# Fitting a nanobody to a Trichococcus MmcQ/YjbR family protein

A protein surface that mixes aromatic rings with charged groups poses a double problem: a binder must displace water from the rings without leaving buried charges unpaired. The site examined here, on an MmcQ/YjbR family DNA-binding protein from Trichococcus, was of this kind. All structures and effects on binding were computed rather than measured, and may be mistaken.

Target sequence: MEELHTVRNRLIALCQEHAHVIEDYPFGDSEWTVMRHEGNRKTFAYIYERNGEIWLNVKNTPERNDYLRETIPEIMPAYHMNKTHWITLRLVSEELYPIADRIITESYRLTQTKPRKKALARQKEEEL

Starting nanobody: EVQLVESGGGLVQAGGSLRLSCVASGIDSLSAPMAWYRQPPGNERDWVATIIGDQTKYADSVKGRFTVSRDNAKNTLYLQMNSLEPEDTATYYCWDDEEQIWGQGTLVTVSS

Predicted complex (target, then binder):
């Protein structure tokens, strides 16, 4: 496995591929990286060190999180017991980066400010 | 809307204990990363403790004396403060990272 700061930086880079992303350190040290939307300031990813590993927390629906946790051994419940929308991925091997990219993207989309249904339909119609 | 309300502050003698509470309303659960901060008189707001999932972190100045915990059934974050010292005197604030909000604060005064 790569050095921990390299793993952290690769995850940050995956988050920064999305538009209007802020990298923040709100918890009194540099060990917890928080990736936020610039506009609404909601968090879509937490990147931190635990047990000699880099852990990634992302948000999704309970149903999607159940599926991910059951099918990917490195995914576990984050800190939510009931009504939780957060999971943790342990970045313990190189083959997990495609999974990290996918769940980061899902979390980013879920947490961004969404256009209202009517406005989005009008915008798409105008593009045609 | 979402609100955080701190309570449990007061006057206590050095060596004493207090437990602060932060009750959240207007949210589904205390699933977000949360933290305690404090603002000593005439100073800036300093980080005290963080809880994320089942993980906790503490500032060096409070480690071993303070414990953060949460009760999701009551949507309440706690800060247990033991072995209090005069330098712990501050207004204590809770912080919800997901909602990006502060509570109003609760004053803790530790007399020598």
């Amino acid at each position: 496995m790569e050095e921990l700061h390299t793993v952290r930086n690769r995850l940050i880079a995956l988050c920064q591929e999305h538009a209007h992303v802020i990298e923040d350190y709100p918890f009194g040290d540099s060990e917890w990286t928080v990736m936020r939307h610039e506009g609404n300031r909601k968090t879509f990813a937490y990147i931190y060190e635990r047990n000699g590993e880099i852990w990634l927390n992302v948000k999704n629906t309970p149903e999607r999180n159940d599926y991910l946790r059951e099918t990917i051994p490195e995914i576990m419940p984050a800190y939510h017991m009931n009504k939780t929308h957060w999971i943790t991925l342990r970045l313990v091997s190189e083959e997990l980066y495609p999974i990290a990219d996918r769940i980061i993207t899902e979390s980013y989309r879920l947490t961004q400010t969404k256009p209202r249904k009517k406005a989005l339909a009008r915008q798409k119609e105008e593009e045609l | 809307e979402v609100q955080l309300v701190e309570s449990g502050g007061g006057l206590v003698q050095a060596g004493g204990s207090l437990r602060l509470s932060c009750v959240a309303s207007g949210i589904d659960s205390l699933s977000a990363p949360m933290a305690w901060y404090r603002q000593p008189p005439g100073n800036e707001r300093d980080w005290v403790a963080t809880i994320i999932g089942d993980q906790t972190k503490y500032a060096d100045s409070v480690k071993g004396r303070f414990t953060v915990s949460r009760d999701n059934a009551k949507n309440t974050l706690y800060l247990q403060m033991n072995s209090l010292e005069p330098e712990d005197t501050a207004t204590y604030y809770c912080w919800d990272d997901e909602e990006q909000i502060w509570g109003q604060g609760t004053l803790v005064t530790v007399s020598s």

Each design was made from the template, meaning the best design up to that point. Numbering runs sequentially along each chain, without an antibody scheme, and residues belong to the binder unless assigned to the target.

## 1. Ala32→Gly + Ile52→Tyr

Ala32 in CDR1 grazed target His80, while Ile52 in CDR2 lay against target Phe27 and Trp32. The replacements were predicted to leave binding about unchanged, and the template stayed. Gly32 had no steady partner; Tyr52 met target Trp32, Tyr48 and Tyr79 and hydrogen-bonded to target Asn57. These gains may have offset its departure from target Phe27.

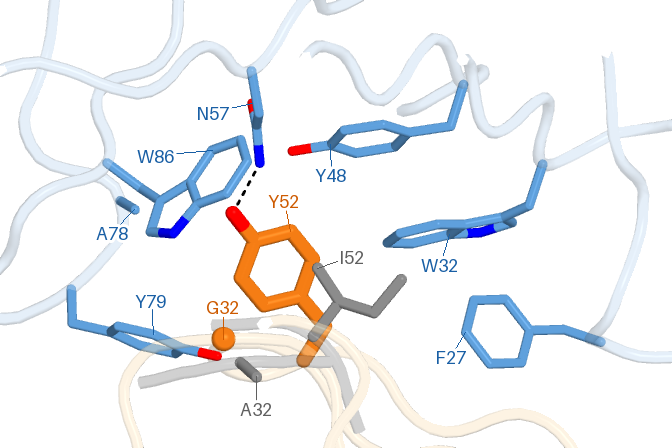
Ile52→Tyr and Ala32→Gly, with old side chains gray, new ones orange and target residues, including Phe27, Trp32 and Tyr79, blue. Here and below, any dashes link polar atoms that lie close in one sampled model; some don't hold up in repeat predictions, and the text doesn't count them.

## 2. Thr50→Pro + Gln55→Trp + Lys57→Asn

In CDR2, Thr50 touched target Phe27, Gln55 brushed target Trp32 and Arg50, and Lys57 formed salt bridges with target Asp29 and Glu31. This design was predicted to boost binding and became the template. Pro50 retained the contact with target Phe27, while Trp55 covered target Glu31 and Trp32 and made a backbone hydrogen bond to target Tyr79. Added packing plausibly outweighed the lost salt bridges, although no replacement could be credited alone.

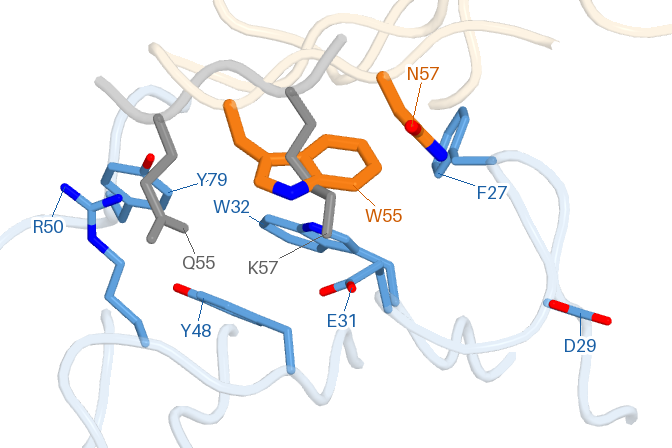
Gln55→Trp and Lys57→Asn beside target Phe27, Asp29, Glu31, Trp32 and Tyr79.

## 3. Gly53→Trp

Gly53 in CDR2 scarcely reached target His80. Tryptophan was predicted to boost binding and was carried forward. The binder shifted, and the indole settled among target Trp32, Tyr46, Asn57, Ala78, Tyr79 and Trp86. It probably filled a largely aromatic hollow that glycine had left empty.

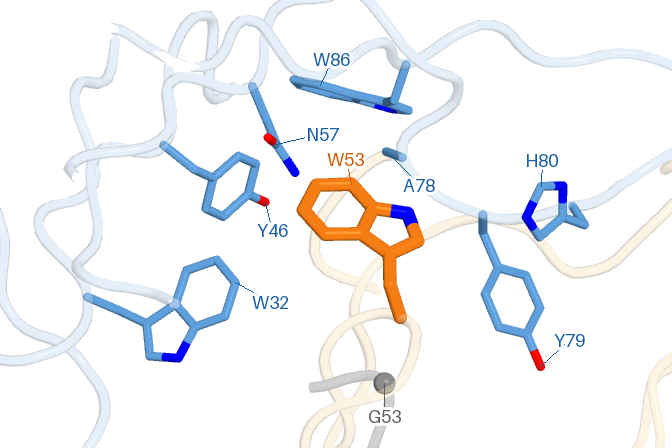
Gly53→Trp among target Trp32, Tyr46, Tyr79 and Trp86.

## 4. Ile52→Val + Trp55→Ser + Asp97→Glu

Ile52 contacted target Phe27 and Trp32, and Trp55 rested on target Glu31, Trp32 and Arg50. Asp97 in CDR3 paired with target Arg36 and hydrogen-bonded to target Thr43 and Tyr46. The combination was predicted to diminish binding greatly and was discarded. No reliable complex emerged, so the effects of trimming two side chains and lengthening the acid could not be traced.

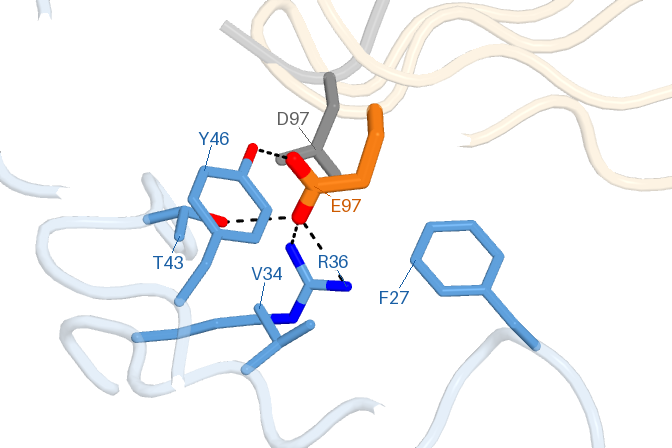
Asp97→Glu with target Arg36, Thr43 and Tyr46.

## 5. Ala35→Pro + Pro50→Arg + Asn57→Gly

Ala35 in CDR1 and Pro50 both bordered target Phe27, while the binder's Asn57 skimmed target Asp29. Predicted binding diminished sharply, leaving the template in place. In a shifted pose, the new arginine touched target Phe27 and Trp32 and paired with target Asp29. Its bulk, or backbone strain from Pro35, may have cost more than the salt bridge supplied.

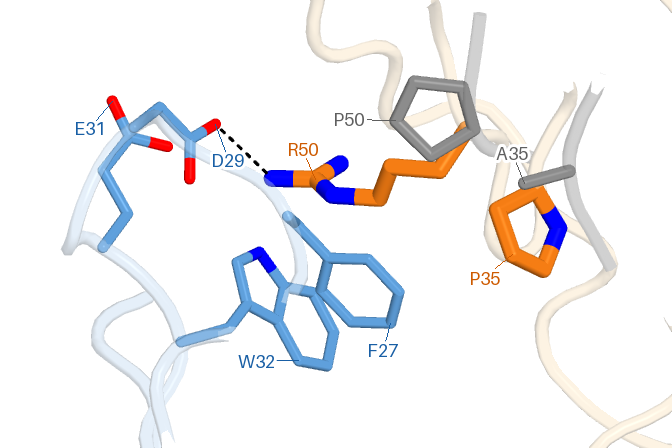
Pro50→Arg and Ala35→Pro near target Phe27, Asp29 and Trp32.

## 6. Ser31→Glu + Asp97→Gly

Ser31 in CDR1 touched target Met81, and Asp97 held target Arg36, Thr43 and Tyr46. The pair was predicted to diminish binding severely and was not kept. The binder moved, with Glu31 pairing with target Lys59 and Gly97 offering only a backbone hydrogen bond to target Arg36. The new salt bridge apparently could not replace the aspartate's network.

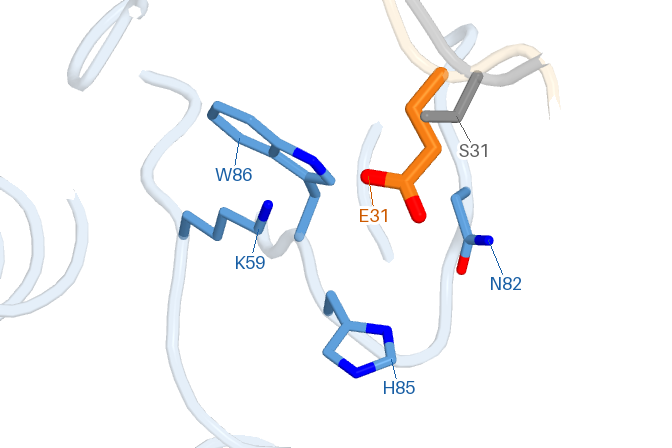
Ser31→Glu near target Lys59 and Trp86, with the old binder laid onto the new pose.

## 7. Asp97→Asn

This replacement removed the charge facing target Arg36 while nearly preserving side-chain shape. It was predicted to diminish binding, so aspartate remained. Asn97 hydrogen-bonded to target Arg36, Thr43 and Tyr46, but the salt bridge was gone and the altered pose cost Trp53 several contacts. The charge itself therefore seemed to matter.

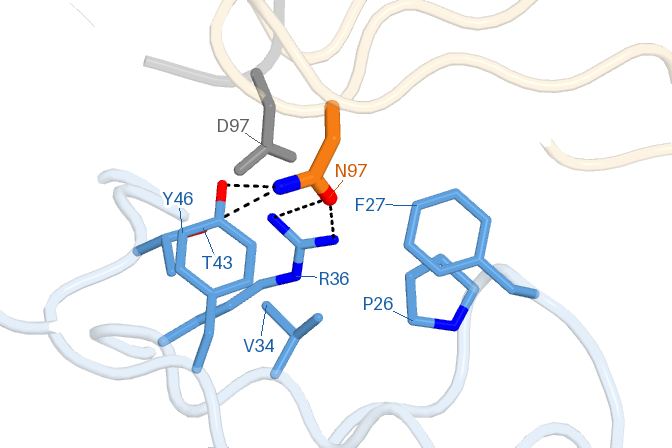
Asp97→Asn beside target Phe27, Arg36, Thr43 and Tyr46.

## 8. Ala35→Lys

Ala35 presented a methyl group to target Phe27. Lysine was predicted to diminish binding greatly and was rejected. The complex could not be modelled with confidence, but a long, charged chain would plausibly fit poorly so close to the ring.

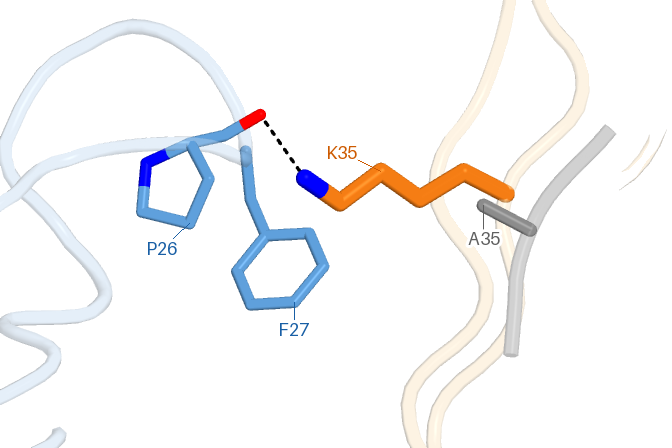
Ala35→Lys with target Pro26 and Phe27.

## 9. Ser29→Glu + Ser31→Tyr + Pro50→Met

Ser29 in CDR1 lightly touched target Met81 and Lys83, Ser31 lay on target Met81, and Pro50 met target Phe27. Computed binding diminished steeply, and the template stood. Glu29 gained a salt bridge to target Lys83 and Met50 still met target Phe27, but Tyr31 made little contact. Trp53 lost target Ala78 and Trp86, suggesting that the larger side chains disturbed its seating.

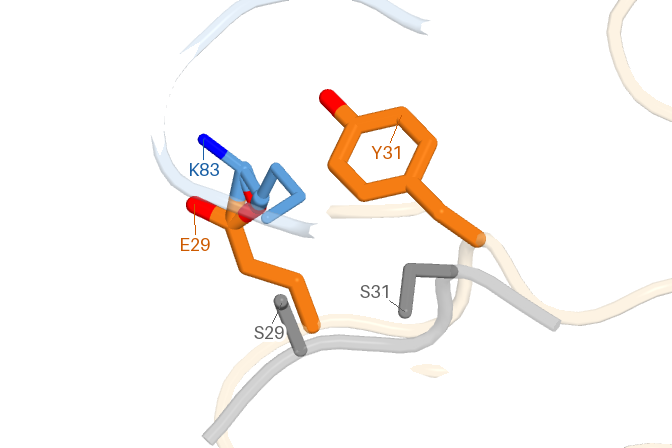
Ser31→Tyr and Ser29→Glu near target Lys83, with the old binder laid onto the new pose.

## 10. Trp53→Gly + Trp55→Ser

Trp53 occupied the aromatic hollow, and Trp55 covered target Glu31, Trp32 and Arg50. Removing both rings was predicted to diminish binding greatly, so both were retained. In the resulting pose, Gly53 had no lasting contact and Ser55 touched target Tyr48 and Arg50. Loss of buried aromatic surface was the likely cause.

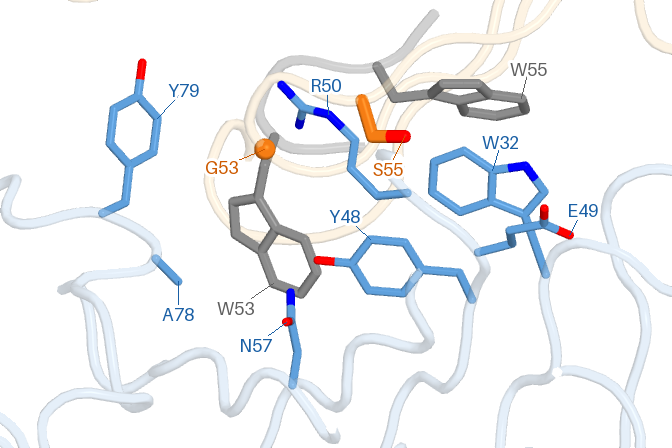
Trp53→Gly and Trp55→Ser beside target Trp32, Tyr48, Arg50 and Tyr79.

## 11. Asp28→Glu + Glu98→Tyr + Gln100→Ile

Asp28 in CDR1 had no steady partner; in CDR3, Glu98 paired with target Lys59 and Gln100 leaned on target Arg41. The design was predicted to diminish binding severely and was set aside. It gave no dependable pose, leaving the loss of the Glu98 charge as only one possible explanation.

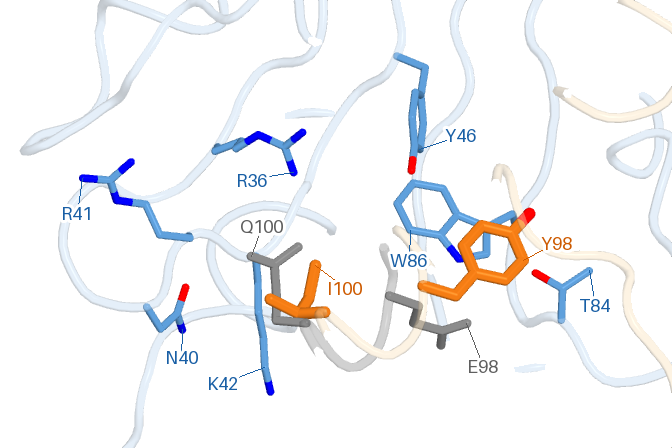
Glu98→Tyr and Gln100→Ile with target Arg41, Lys42 and Trp86.

## 12. Leu30→Tyr + Pro33→Leu

In CDR1, Leu30 just reached target Met81 and Pro33 rested on target Tyr46. Together the replacements were predicted to boost binding, and both entered the template. Tyr30 lay against target Lys83 and Leu33 against target Phe27, while Ala32 and Ile52 picked up target Tyr46. This redistributed packing probably outweighed contacts lost by Ser31 and Trp55, though neither replacement was tested alone.

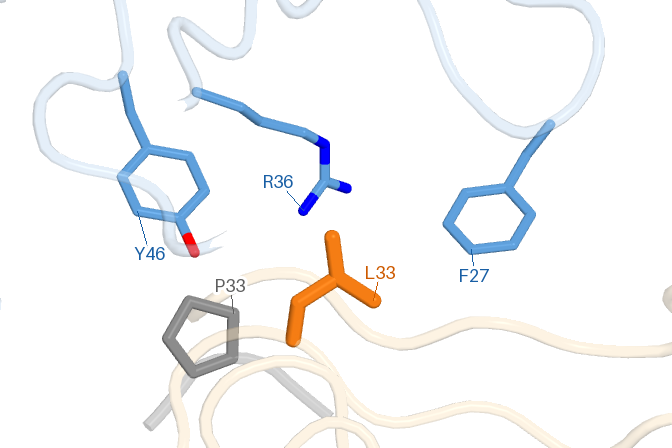
Pro33→Leu near target Phe27, Arg36 and Tyr46.

## 13. Trp53→Phe

Trp53 still spanned the hollow, touching target Trp32, Tyr46, Asn57, Ala78, Tyr79 and Trp86. With phenylalanine, predicted binding diminished greatly, and the template was unchanged. The pose moved and Phe53 kept only target Ala78. Aromatic character alone seemed insufficient without the indole's reach.

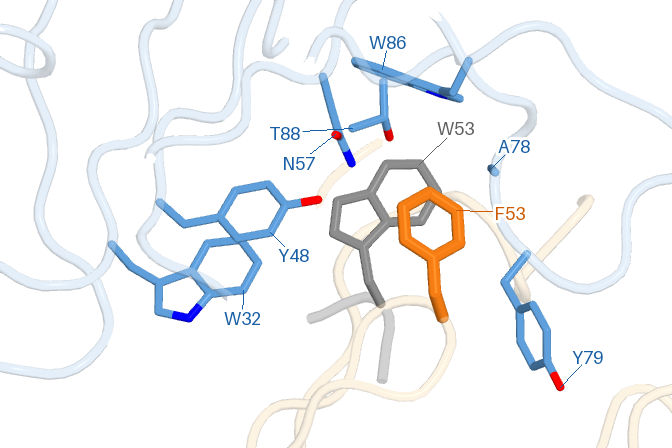
Trp53→Phe among target Trp32, Ala78, Tyr79 and Trp86.

## 14. Leu33→Trp + Trp53→Gln + Gln100→Asn

Leu33 contacted target Phe27, Trp53 filled the hollow, and Gln100 touched target Arg41. These replacements were predicted to diminish binding sharply and were dropped. No trustworthy pose was obtained. Loss of the indole would fit the other results at position 53, although crowding by Trp33 could also have contributed.

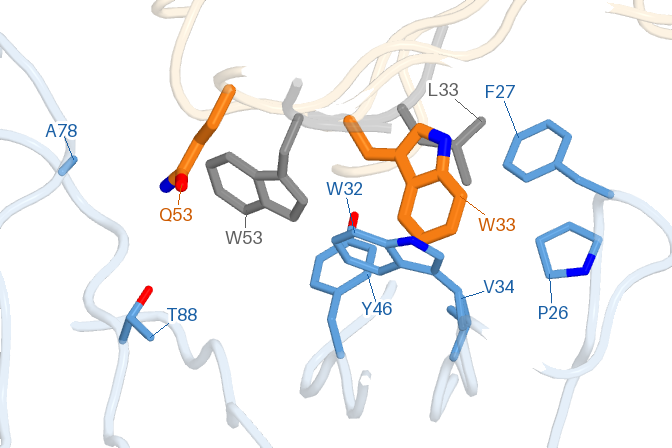
Trp53→Gln and Leu33→Trp with target Phe27, Trp32 and Tyr46.

## 15. Tyr30→Ile + Ala32→Leu + Ile52→Glu

Tyr30 lay on target Lys83, Ala32 on target Tyr46, and Ile52 among target Phe27, Trp32 and Tyr46. Modelled binding diminished greatly, so the template held. Ile30 and Leu32 made only glancing contacts, and Glu52 paired with target Arg50 in a pose that cost Trp53 much of its packing. Placing a charge among the rings may have helped displace the binder.

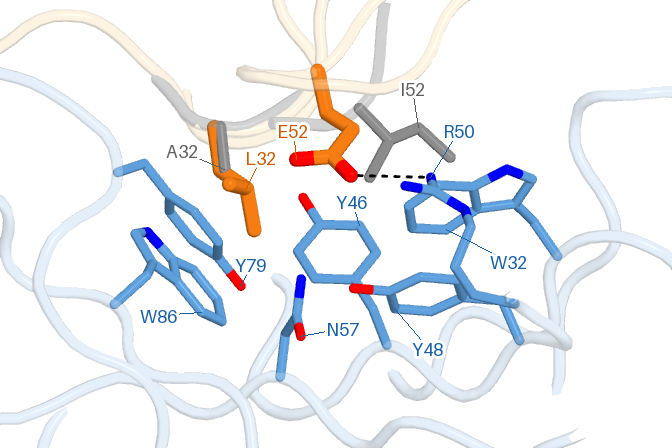
Ile52→Glu and Ala32→Leu near target Trp32, Tyr46 and Arg50, with the old binder laid onto the new pose.

## 16. Ala32→Pro

Ala32 sat against target Tyr46. Proline was predicted to boost binding and joined the template. It preserved that contact and added target Trp86. Its compact ring probably suited both aromatic neighbours and may also have stiffened CDR1.

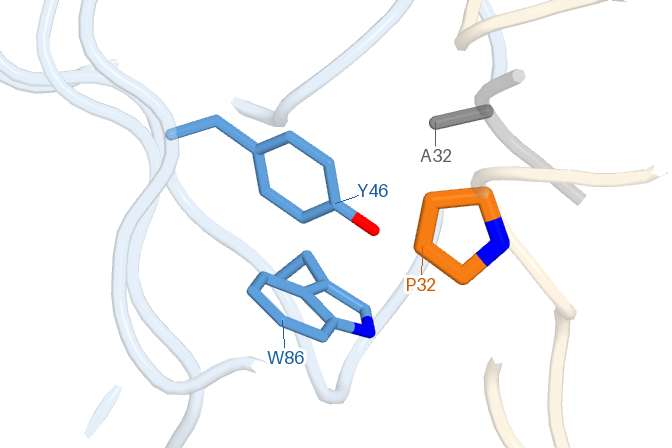
Ala32→Pro beside target Tyr46 and Trp86.

## 17. Tyr30→Phe + Pro32→Asn

Tyr30 touched target Tyr79 and Lys83, while Pro32 met target Tyr46 and Trp86. The pair was predicted to diminish binding severely and was not adopted. After a shift in pose, Phe30 only grazed target Met81, whereas Asn32 kept both aromatic contacts and hydrogen-bonded to target Asn57. Lost packing at position 30 or a looser loop may have been responsible, but the contacts did not clearly explain so large an effect.

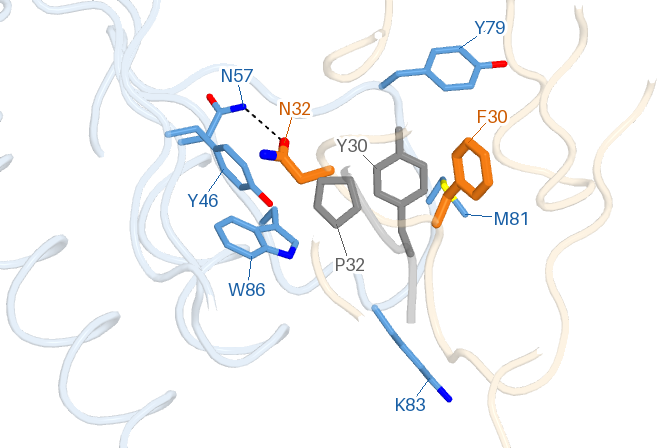
Pro32→Asn and Tyr30→Phe near target Tyr46, Asn57, Met81 and Trp86.

## 18. Pro32→Ser

Here Pro32, the partner of target Tyr46 and Trp86, was replaced alone. Serine was predicted to diminish binding greatly, and proline stayed. Ser32 found no steady contact, and as the binder moved, Ile52 lost target Phe27 and Trp53 lost target Trp32. Proline thus appeared to support packing beyond its own loop.

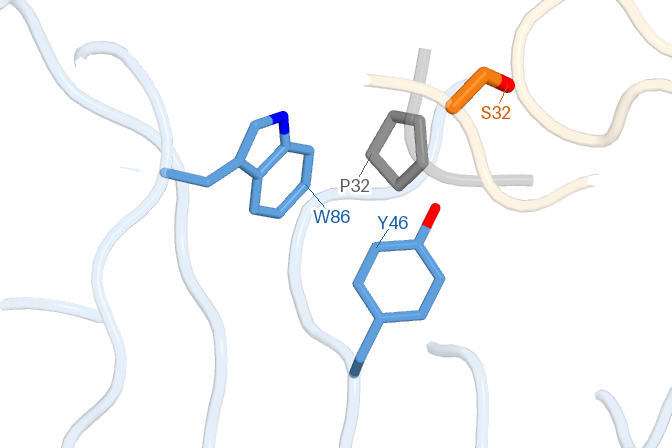
Pro32→Ser beside target Tyr46 and Trp86.

## The resulting interface

Design 16 was the best overall, with predicted binding far above that of the starting nanobody. It carried Leu30→Tyr + Ala32→Pro + Pro33→Leu + Thr50→Pro + Gly53→Trp + Gln55→Trp + Lys57→Asn.

Final sequence: EVQLVESGGGLVQAGGSLRLSCVASGIDSYSPLMAWYRQPPGNERDWVAPIIWDWTNYADSVKGRFTVSRDNAKNTLYLQMNSLEPEDTATYYCWDDEEQIWGQGTLVTVSS

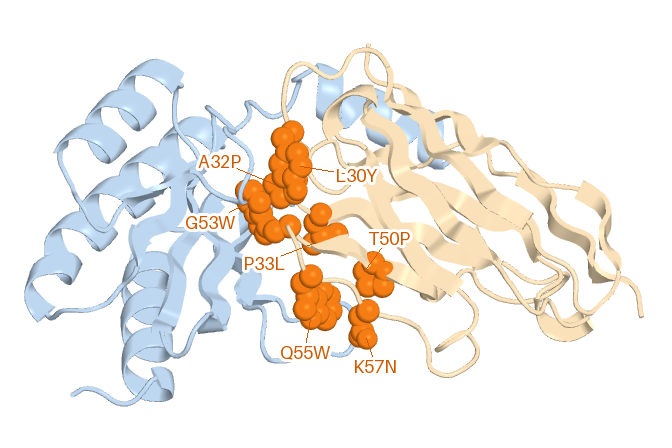
The final complex, with the target pale blue, the binder pale orange and side chains that differ from the start as orange spheres.

The predictions favored three features with support from single replacements: tryptophan at position 53 in the aromatic hollow, proline at 32 against target Tyr46 and Trp86, and aspartate at 97 facing target Arg36. They also favored a largely nonpolar enclosure for target Phe27, formed by Leu33, Ala35, Pro50, Ile52, Trp55 and the framework residues Tyr37 and Trp47. Tyr30 and the salt bridges from Asp54 to target Arg50 and from Glu98 to target Lys59 extended the interface, although their separate contributions were not established.

The predictions disfavored smaller side chains at 53, polar ones at 32, loss of the charge at 97 and lysine at 35. Less directly, they argued against long side chains at 50 and an acid at 52. New salt bridges did not rescue designs that disturbed the existing fit, so the favored binder combined close packing on the target's rings with the acidic contacts already in place.